# Nanobody mutations against a YciI family protein

The target is a YciI family protein from Weeksellaceae, possibly one domain of it.

Target sequence: MKYFIVNYTHPDEEGWKKFLQPHIDFLVDCVSKGYIYSSGPIMDSNVRSAMIIFSVESKAEAERLISEDPYTIHGQVGSCTIFEWTPLFGIMSNGTNEIPQELIS

Starting nanobody, numbered sequentially along the chain: QVQLVESGGGLVQAGDSLRLSCAASGRTFDFNFQGWFRQAPGKERERVASIMSSSDRTDYADSVKGRFTISRDNAKRTLYLQMNTLKPEDTAVYYCAALNFDSPMYWGQGTQVTVSS

Here is the predicted structure of the unmutated complex.
């Protein structure tokens, strides 16, 4: 199981609002299937933005989920970044609260 | 900067075929996502077809599956949409789009496709 941090921007506020409910329905479906580790708006941004952390087996699966998002389908993504991530520490994390030796060597 | 230029649109009759082309220009050419979108008057923009580069995954709108085929030629820096068995419902402005994960999505200016009954 791998984790992918995806950040979206939505510079078209009207388009963002129009497709917000379909996007929520997509996220709820992803949650029910175990694909979302966590998701929410980025509150301190000059442009409407959100972060989604996918919990999937590969980058290709994360990209599939991005392609199925109503915001992608309707051309409402202004920009998108994706990074593979390993949760190690935190209250929300299923991490070990330890640094694996492989990351130090 | 990347520029995208669509061509191949026009007026055709129902049942005809068209092939759209999207030429990309710029210093770098390695898109994570490329796709075709369309927008008919009074309707929302929708994805028609797309390619994800890492998996070569293609996606199609249900309304075009089996009739449209997306492909690309990286040597020519060109994305294609083969549109077969065109219907009046396919009438729209067709846009080419491309995205690298680390930059804004790029859009072409669009090409009109009109399918008469």
């Amino acid at each position: 199981m791998k984790y992918f941090i995806v950040n979206y921007t939505h510079p078209d506020e009207e388009g963002w609002k129009k497709f917000l409910q379909p996007h929520i329905d997509f996220l709820v479906d992803c949650v029910s299937k175990g694909y979302i580790y966590s998701s929410g708006p980025i509150m301190d941004s000059n442009v409407r933005s959100a972060m989604i952390i996918f919990s999937v087996e590969s980058k290709a699966e994360a990209e599939r989920l991005i392609s199925e998002d109503p915001y992608t389908i309707h051309g409402q993504v202004g920009s998108c970044t994706i990074f593979e991530w390993t949760p190690l520490f935190g209250i929300m994390s299923n991490g070990t609260n330890e640094i694996p030796q492989e990351l130090i060597s | 900067q990347v520029q995208l230029v669509e061509s191949g649109g026009g007026l055709v009759q129902a049942g005809d075929s068209l092939r759209l082309s999207c030429a990309a220009s710029g210093r770098t050419f390695d898109f994570n996502f490329q796709g075709w979108f369309r927008q008919a008057p009074g309707k929302e923009r929708e994805r028609v077809a797309s390619i994800m580069s890492s998996s070569d995954r293609t996606d199609y709108a249900d309304s075009v599956k089996g009739r449209f085929t997306i492909s690309r030629d990286n040597a020519k820096r060109t994305l294609y949409l083969q549109m077969n068995t065109l219907k009046p419902e396919d009438t729209a402005v067709y846009y080419c789009a491309a995205l690298n994960f680390d930059s804004p999505m790029y859009w072409g200016q669009g090409t009109q496709v009109t399918v008469s009954s």

All structures and outcomes here are model predictions, and none comes from an experiment.

## Trial 1

The binder's F33 in CDR1 only grazes target T72, and its L99 in CDR3 only grazes target C80. With F to L at position 33 and L to F at position 99, does predicted binding go down?

Yes, it falls sharply, and the starting design remains the baseline. The model finds no reliable binding arrangement. Such light contacts do not explain the loss, and neither mutation can be blamed individually.

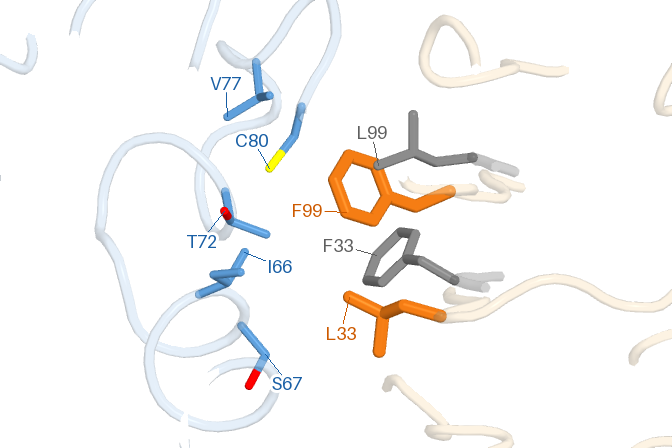
F to L at position 33 and L to F at position 99, with old side chains gray, new ones orange and target residues, including T72 and C80, blue. In every panel, a dashed line is a polar contact in that particular model; the discussion ignores those that don't recur across predictions.

## Trial 2

The binder's S103 in CDR3 brushes target S79. Does S to G at position 103 give a better predicted binder than the baseline?

Yes, a far better one, which becomes the baseline. G103 forms a backbone hydrogen bond with target C80. Nearby, binder L99 now packs against C80, while binder F101 gains packing on target I66 and a backbone hydrogen bond with target I82. Glycine's flexibility and lack of a side chain probably let CDR3 lie close along the target's strand.

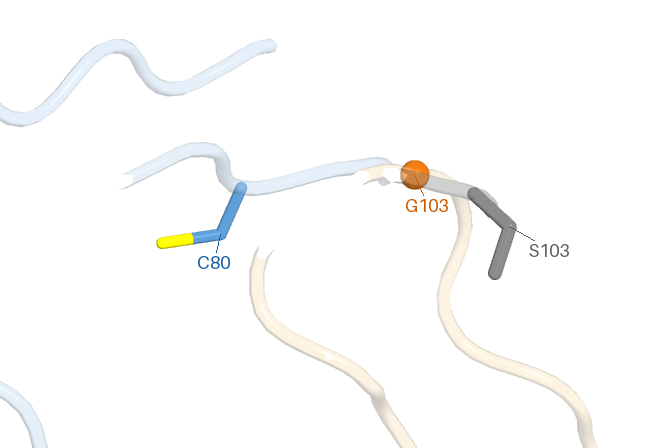
S to G at position 103, with target C80.

## Trial 3

In CDR2, binder R57 forms a salt bridge with target E68 but lies against the similarly charged target R64. Binder D59 hydrogen-bonds to target S67. Are R to Y at position 57 and D to G at position 59 expected to increase affinity?

Yes, an increase is expected, and both enter the baseline. Y57 packs against R64 and E68 and hydrogen-bonds to E68, while G59 scarcely reaches E68. Binder R47 trades its hydrogen bond to the S67 backbone for a salt bridge with E68. Binder F33 settles against S67, and binder F37 shifts from target G75 to I73. Relief of charge repulsion near R64 may help, though the mutations' contributions cannot be separated.

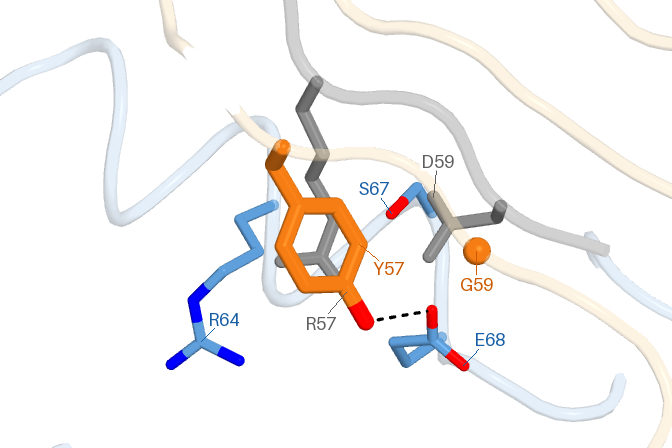
R to Y at position 57 and D to G at position 59, with target R64, S67 and E68.

## Trial 4

Binder F33 now rests on target S67 and T72, and binder D102 in CDR3 makes a backbone hydrogen bond with target C80. Do F to Y at position 33 and D to E at position 102 improve the modelled fit?

No, predicted binding is about the same, so the baseline stays. Y33 keeps the S67 contact but loses T72. E102 retains the bond to C80, presumably because that bond does not use the side chain.

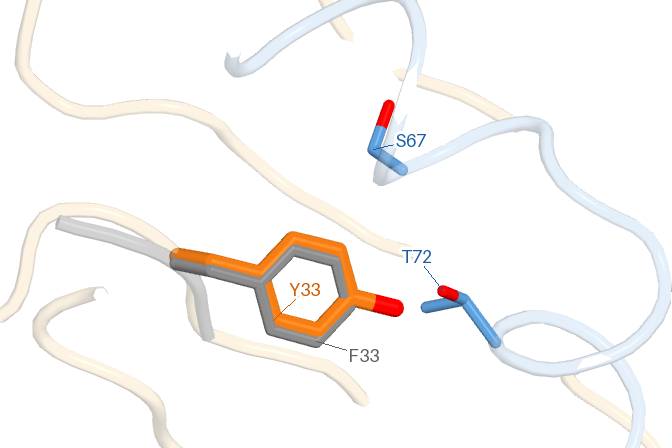
F to Y at position 33, with target S67 and T72.

## Trial 5

Can F to Y at position 33 be made alone, changing the binder ring that lies on target S67 and T72, without a predicted loss of binding?

Yes, binding is expected to hold steady, and the baseline is kept. Again Y33 packs only on S67. The added hydroxyl appears to offer little, and the T72 contact seems dispensable here.

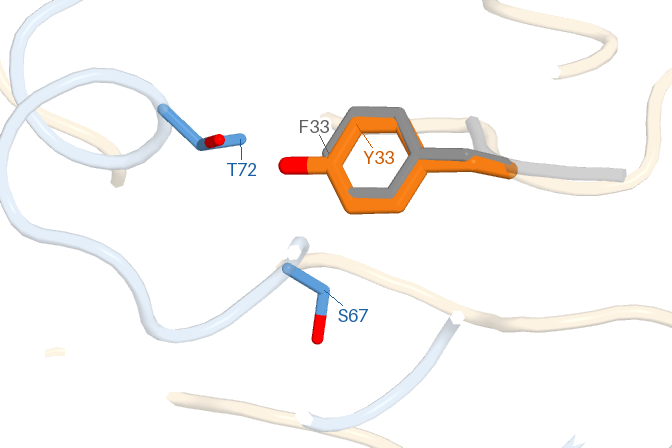
F to Y at position 33, with target S67 and T72.

## Trial 6

Binder Y57 lies against target R64 and E68, hydrogen-bonding to the latter. Binder F101 packs on target E63, I66, C80 and I82, with a backbone bond to I82. After Y to I at position 57 and F to S at position 101, does the modelled binder attach better?

No, it is predicted to attach far less well, and the baseline stands. No dependable pose emerges. Removing both aromatic rings plausibly strips too much packing from the two loops, but their shares are unknown.

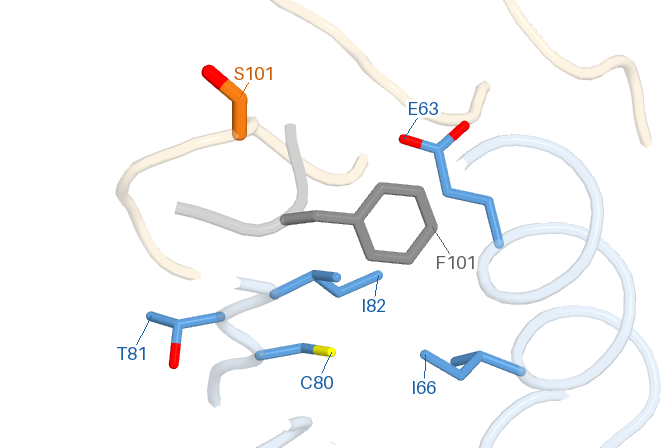
F to S at position 101, laid onto the earlier design's pose, with target E63, I66, C80 and I82.

## Trial 7

Binder P104 in CDR3 only skims target G78 and S79. Does predicted binding drop with P to H at position 104?

Yes, steeply, so the baseline keeps proline. The model cannot place the variant with confidence. Proline's slight contacts do not account for this, but its rigid ring may shape the loop so that neighbouring backbone groups meet the target's strand.

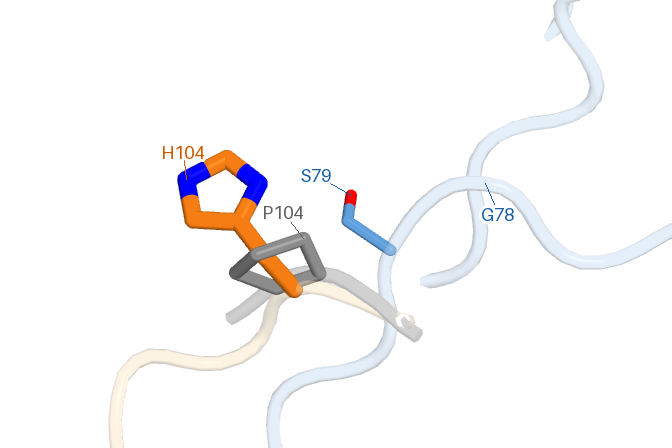
P to H at position 104, with target G78 and S79.

## Trial 8

In CDR2, binder S55 barely reaches target A60, while binder Y57 packs on target R64 and E68 and hydrogen-bonds to E68. Do S to K at position 55 and Y to S at position 57 make a better predicted binder?

No, a much poorer one, and the baseline is unchanged. Neither new residue holds a stable contact with the target, and binder F33 loses target T72. Serine is probably too short to replace the ring, and lysine may be unwelcome near the positive R64. Either could contribute.

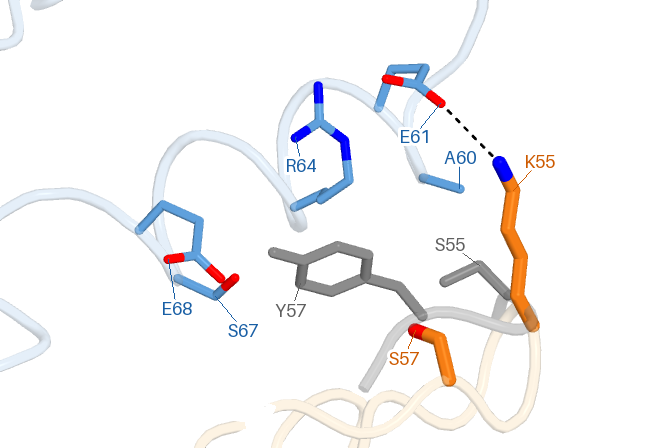
S to K at position 55 and Y to S at position 57, with target A60, R64 and E68.

## Trial 9

Binder L99 packs on target C80, and binder F101 lies among target E63, I66, C80 and I82. Should L to S at position 99 and F to I at position 101 raise predicted affinity?

No, a large decrease is expected, and both are left out of the baseline. The complex has no trustworthy pose. A small polar residue and a branched one may together cover the hydrophobic patch around C80 poorly.

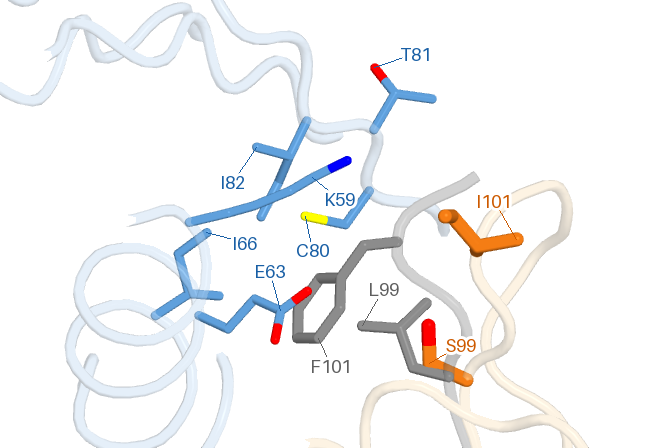
L to S at position 99 and F to I at position 101, laid onto the earlier design's pose, with target I66, C80 and I82.

## Trial 10

Binder M105 in CDR3 makes a backbone hydrogen bond with target G78. Does M to Y at position 105 improve complementarity in the model?

No, predicted binding worsens greatly, and the baseline keeps methionine. No convincing pose is found. The backbone bond alone does not explain this, though a bulky, rigid ring might crowd the loop out of position.

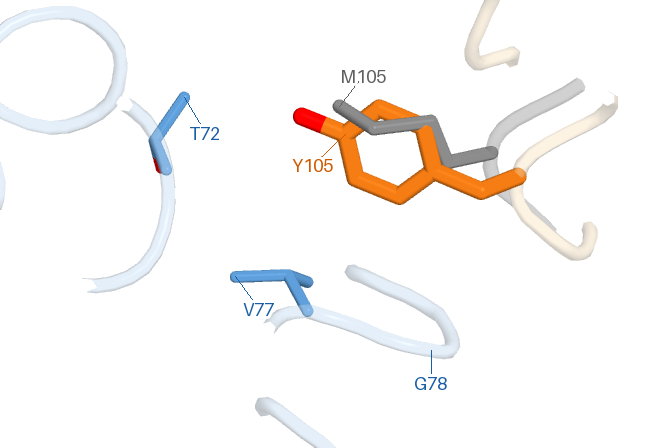
M to Y at position 105, with target T72, V77 and G78.

## Trial 11

Binder M52 in CDR2 now packs only on target E63, and binder L99 packs on target C80. Can M to L at position 52 and L to M at position 99 be made without losing predicted binding?

Yes, binding is expected to improve, and this pair joins the baseline. L52 lies against target E63, R64 and S67, while M99 keeps the C80 contact. Branched leucine may fit the helix surface more fully, although neither mutation is tried alone.

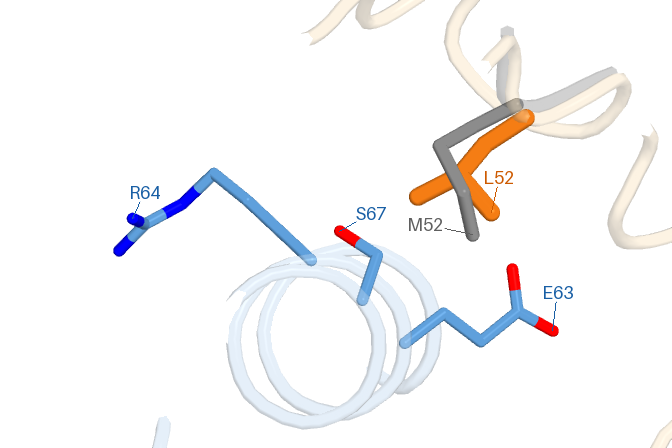
M to L at position 52, with target E63, R64 and S67.

## Trial 12

Binder D102 meets target C80 through a backbone hydrogen bond. After D to N at position 102, is the binder predicted to attach better?

No, about as before, so the baseline keeps D102. N102 makes the same bond, suggesting that the negative charge matters little.

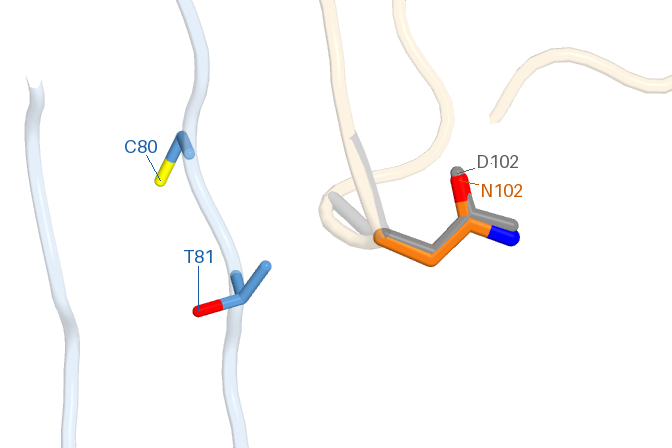
D to N at position 102, with target C80 and T81.

## Trial 13

Binder S55 grazes target A60, and binder D102 bonds to the backbone of target C80. With S to D at position 55 and D to N at position 102, does predicted binding go down?

No, it stays level, and the baseline is retained. N102 keeps the backbone bond, and D55 forms a salt bridge with target R64. Since N102 alone is neutral, the bridge seems to add little, perhaps because pairing the charges costs them favourable contact with water.

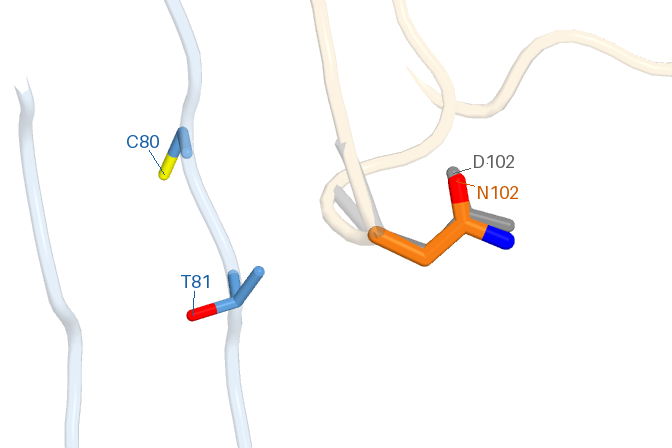
D to N at position 102, with target C80 and T81.

## Trial 14

Binder F101 packs on target E63, I66, C80 and I82 and bonds to the I82 backbone, while binder G103 bonds to the C80 backbone. Do F to I at position 101 and G to S at position 103 give a better predicted binder?

No, a far poorer one, and the baseline stands. I101 packs only on target T81 and I82, S103 merely brushes target G78, S79 and C80, and both backbone bonds disappear. Undoing the glycine from trial 2 probably explains part of the loss, and isoleucine may add to it.

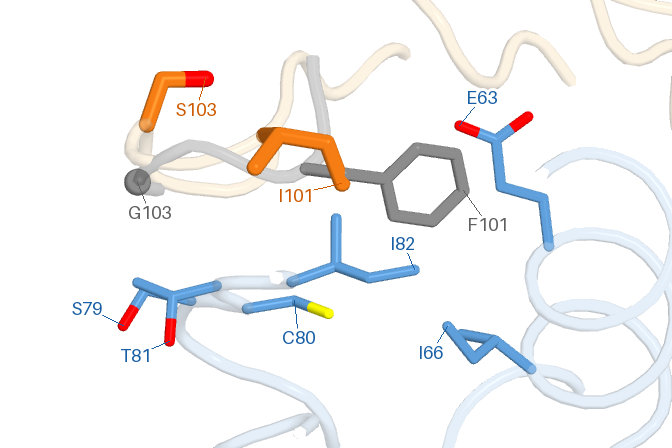
F to I at position 101 and G to S at position 103, with target I66, C80, T81 and I82.

## Trial 15

Binder F101 spans the target from E63 and I66 to C80 and I82, and its neighbour D102 bonds to the C80 backbone. Are F to G at position 101 and D to V at position 102 expected to increase affinity?

No, a decrease is expected, and the baseline stays. The backbone bonds to I82 and C80 survive, V102 packs on target F83, and binder N32 packs against and hydrogen-bonds to E63. These gains apparently fail to replace the ring's packing, though the surviving bonds may limit the damage.

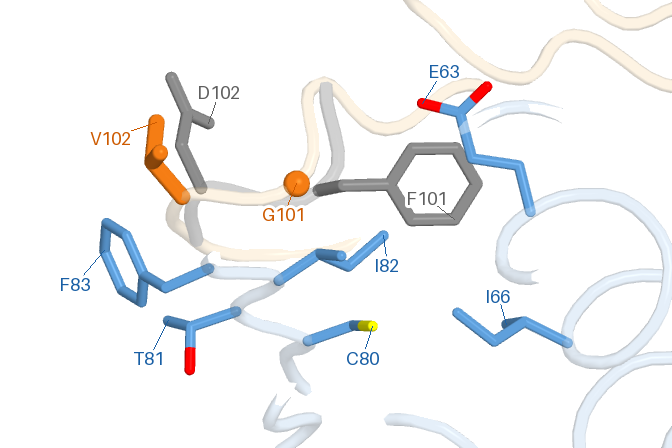
F to G at position 101 and D to V at position 102, with target I66, C80, I82 and F83.

## Trial 16

Binder F33 rests on target S67 and T72, and binder F101 on target E63, I66, C80 and I82. Do F to W at position 33 and F to L at position 101 improve the modelled fit?

No, predicted binding worsens, and the baseline keeps both phenylalanines. W33 and L101 preserve the old contacts, and hydrogen bonds appear from binder W33 and S50 to S67 and from binder N32 to E63. However, binder R45 loses its bond to target H74, binder L52 leaves S67, and binder F37 slips from target I73 to G75. The larger tryptophan may displace the binder, or leucine may pack less snugly.

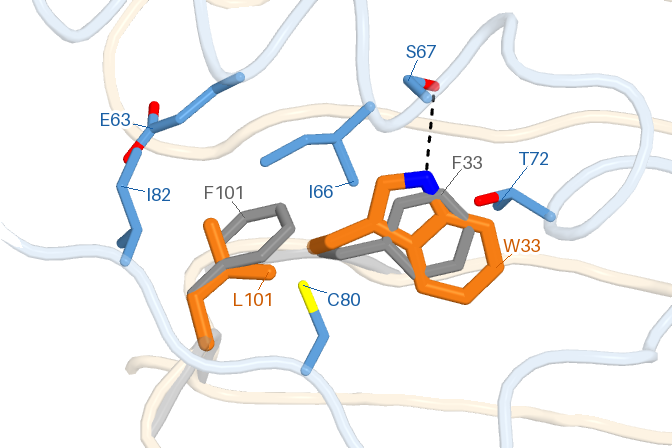
F to W at position 33 and F to L at position 101, with target I66, S67, T72 and I82.

## Trial 17

Binder F33 contacts target S67 and T72, and binder D102 bonds to the backbone of target C80. Can F to Y at position 33 and D to A at position 102 be made without a predicted loss?

Yes, binding should hold steady in the model, and the baseline is kept. Y33 touches both S67 and T72, and A102 retains the backbone bond, although binder M99 loses its packing on C80. Position 102 again seems to work mainly through its backbone.

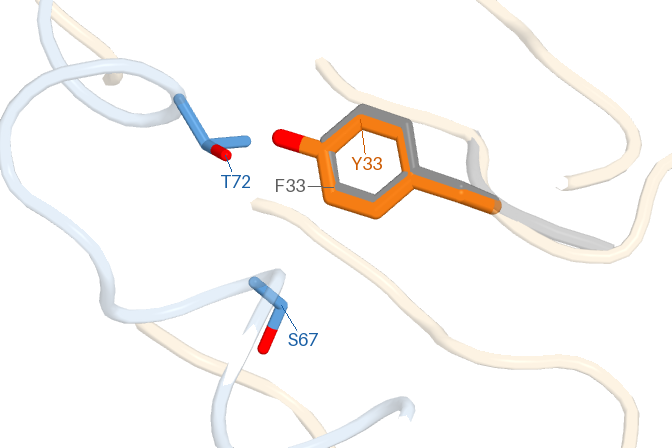
F to Y at position 33, with target S67 and T72.

## Trial 18

Binder L52 packs on target E63, R64 and S67, while binder S55 skims target A60. After L to G at position 52 and S to A at position 55, is the binder predicted to attach better?

No, it is predicted to attach less well, and the baseline stands. Neither new residue keeps a lasting target contact. Binder N32 gains a hydrogen bond to E63, but binder S54 loses its own, binder Y57 stops packing on target E68, and binder F33 leaves target T72. Removing leucine's bulk may loosen CDR2, though the two mutations are not separated.

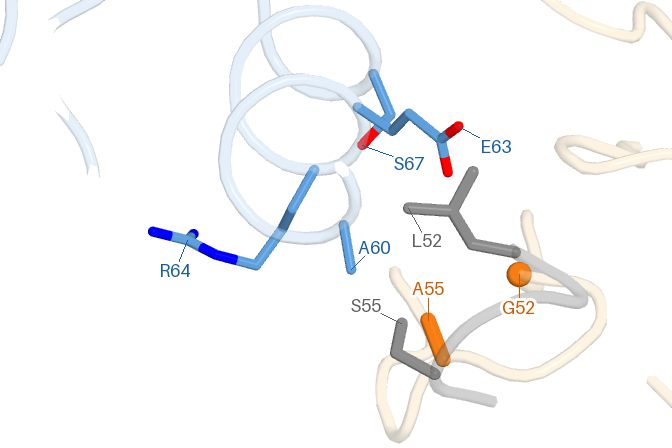
L to G at position 52 and S to A at position 55, with target A60, E63, R64 and S67.

## What this target wants from a binder

The best design is the baseline from trial 11, carrying L52, Y57, G59, M99 and G103. It has a confidently modelled interface and is predicted to bind far better than the start.

Final sequence: QVQLVESGGGLVQAGDSLRLSCAASGRTFDFNFQGWFRQAPGKERERVASILSSSDYTGYADSVKGRFTISRDNAKRTLYLQMNTLKPEDTAVYYCAAMNFDGPMYWGQGTQVTVSS

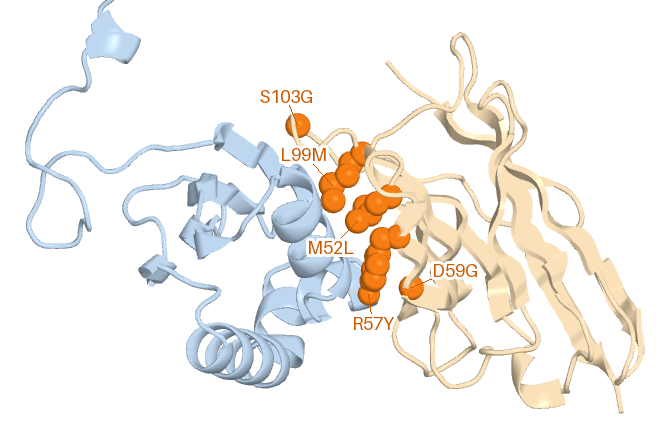
The final complex, with the target pale blue, the binder pale orange and side chains that differ from the start as orange spheres.

The predictions favor a CDR3 that pairs its backbone with the target's strand at G78, C80 and I82. On the binder, this means glycine at 103, with P104 and M105 retained. Phenylalanine is favored at 101, against target I66, C80 and I82, and leucine or methionine at 99. Position 102 accepts D, E, N or A.

Along the target's helix from E63 to E68, the predictions favor binder L52 and a neutral, hydrogen-bonding Y57 accompanied by G59, with F or Y at 33. The binder's framework also contributes, though it is never mutated: E44 pairs with target K18, R47 with E68, F37 packs on I73, R45 bonds to H74, and W107 lies on G75.

The clearest things to avoid are serine at binder position 103, histidine at 104 and tyrosine at 105. Every variant that replaces F101, Y57 or L52 also loses predicted binding, though always alongside a second mutation. An added salt bridge to target R64 brings no predicted gain.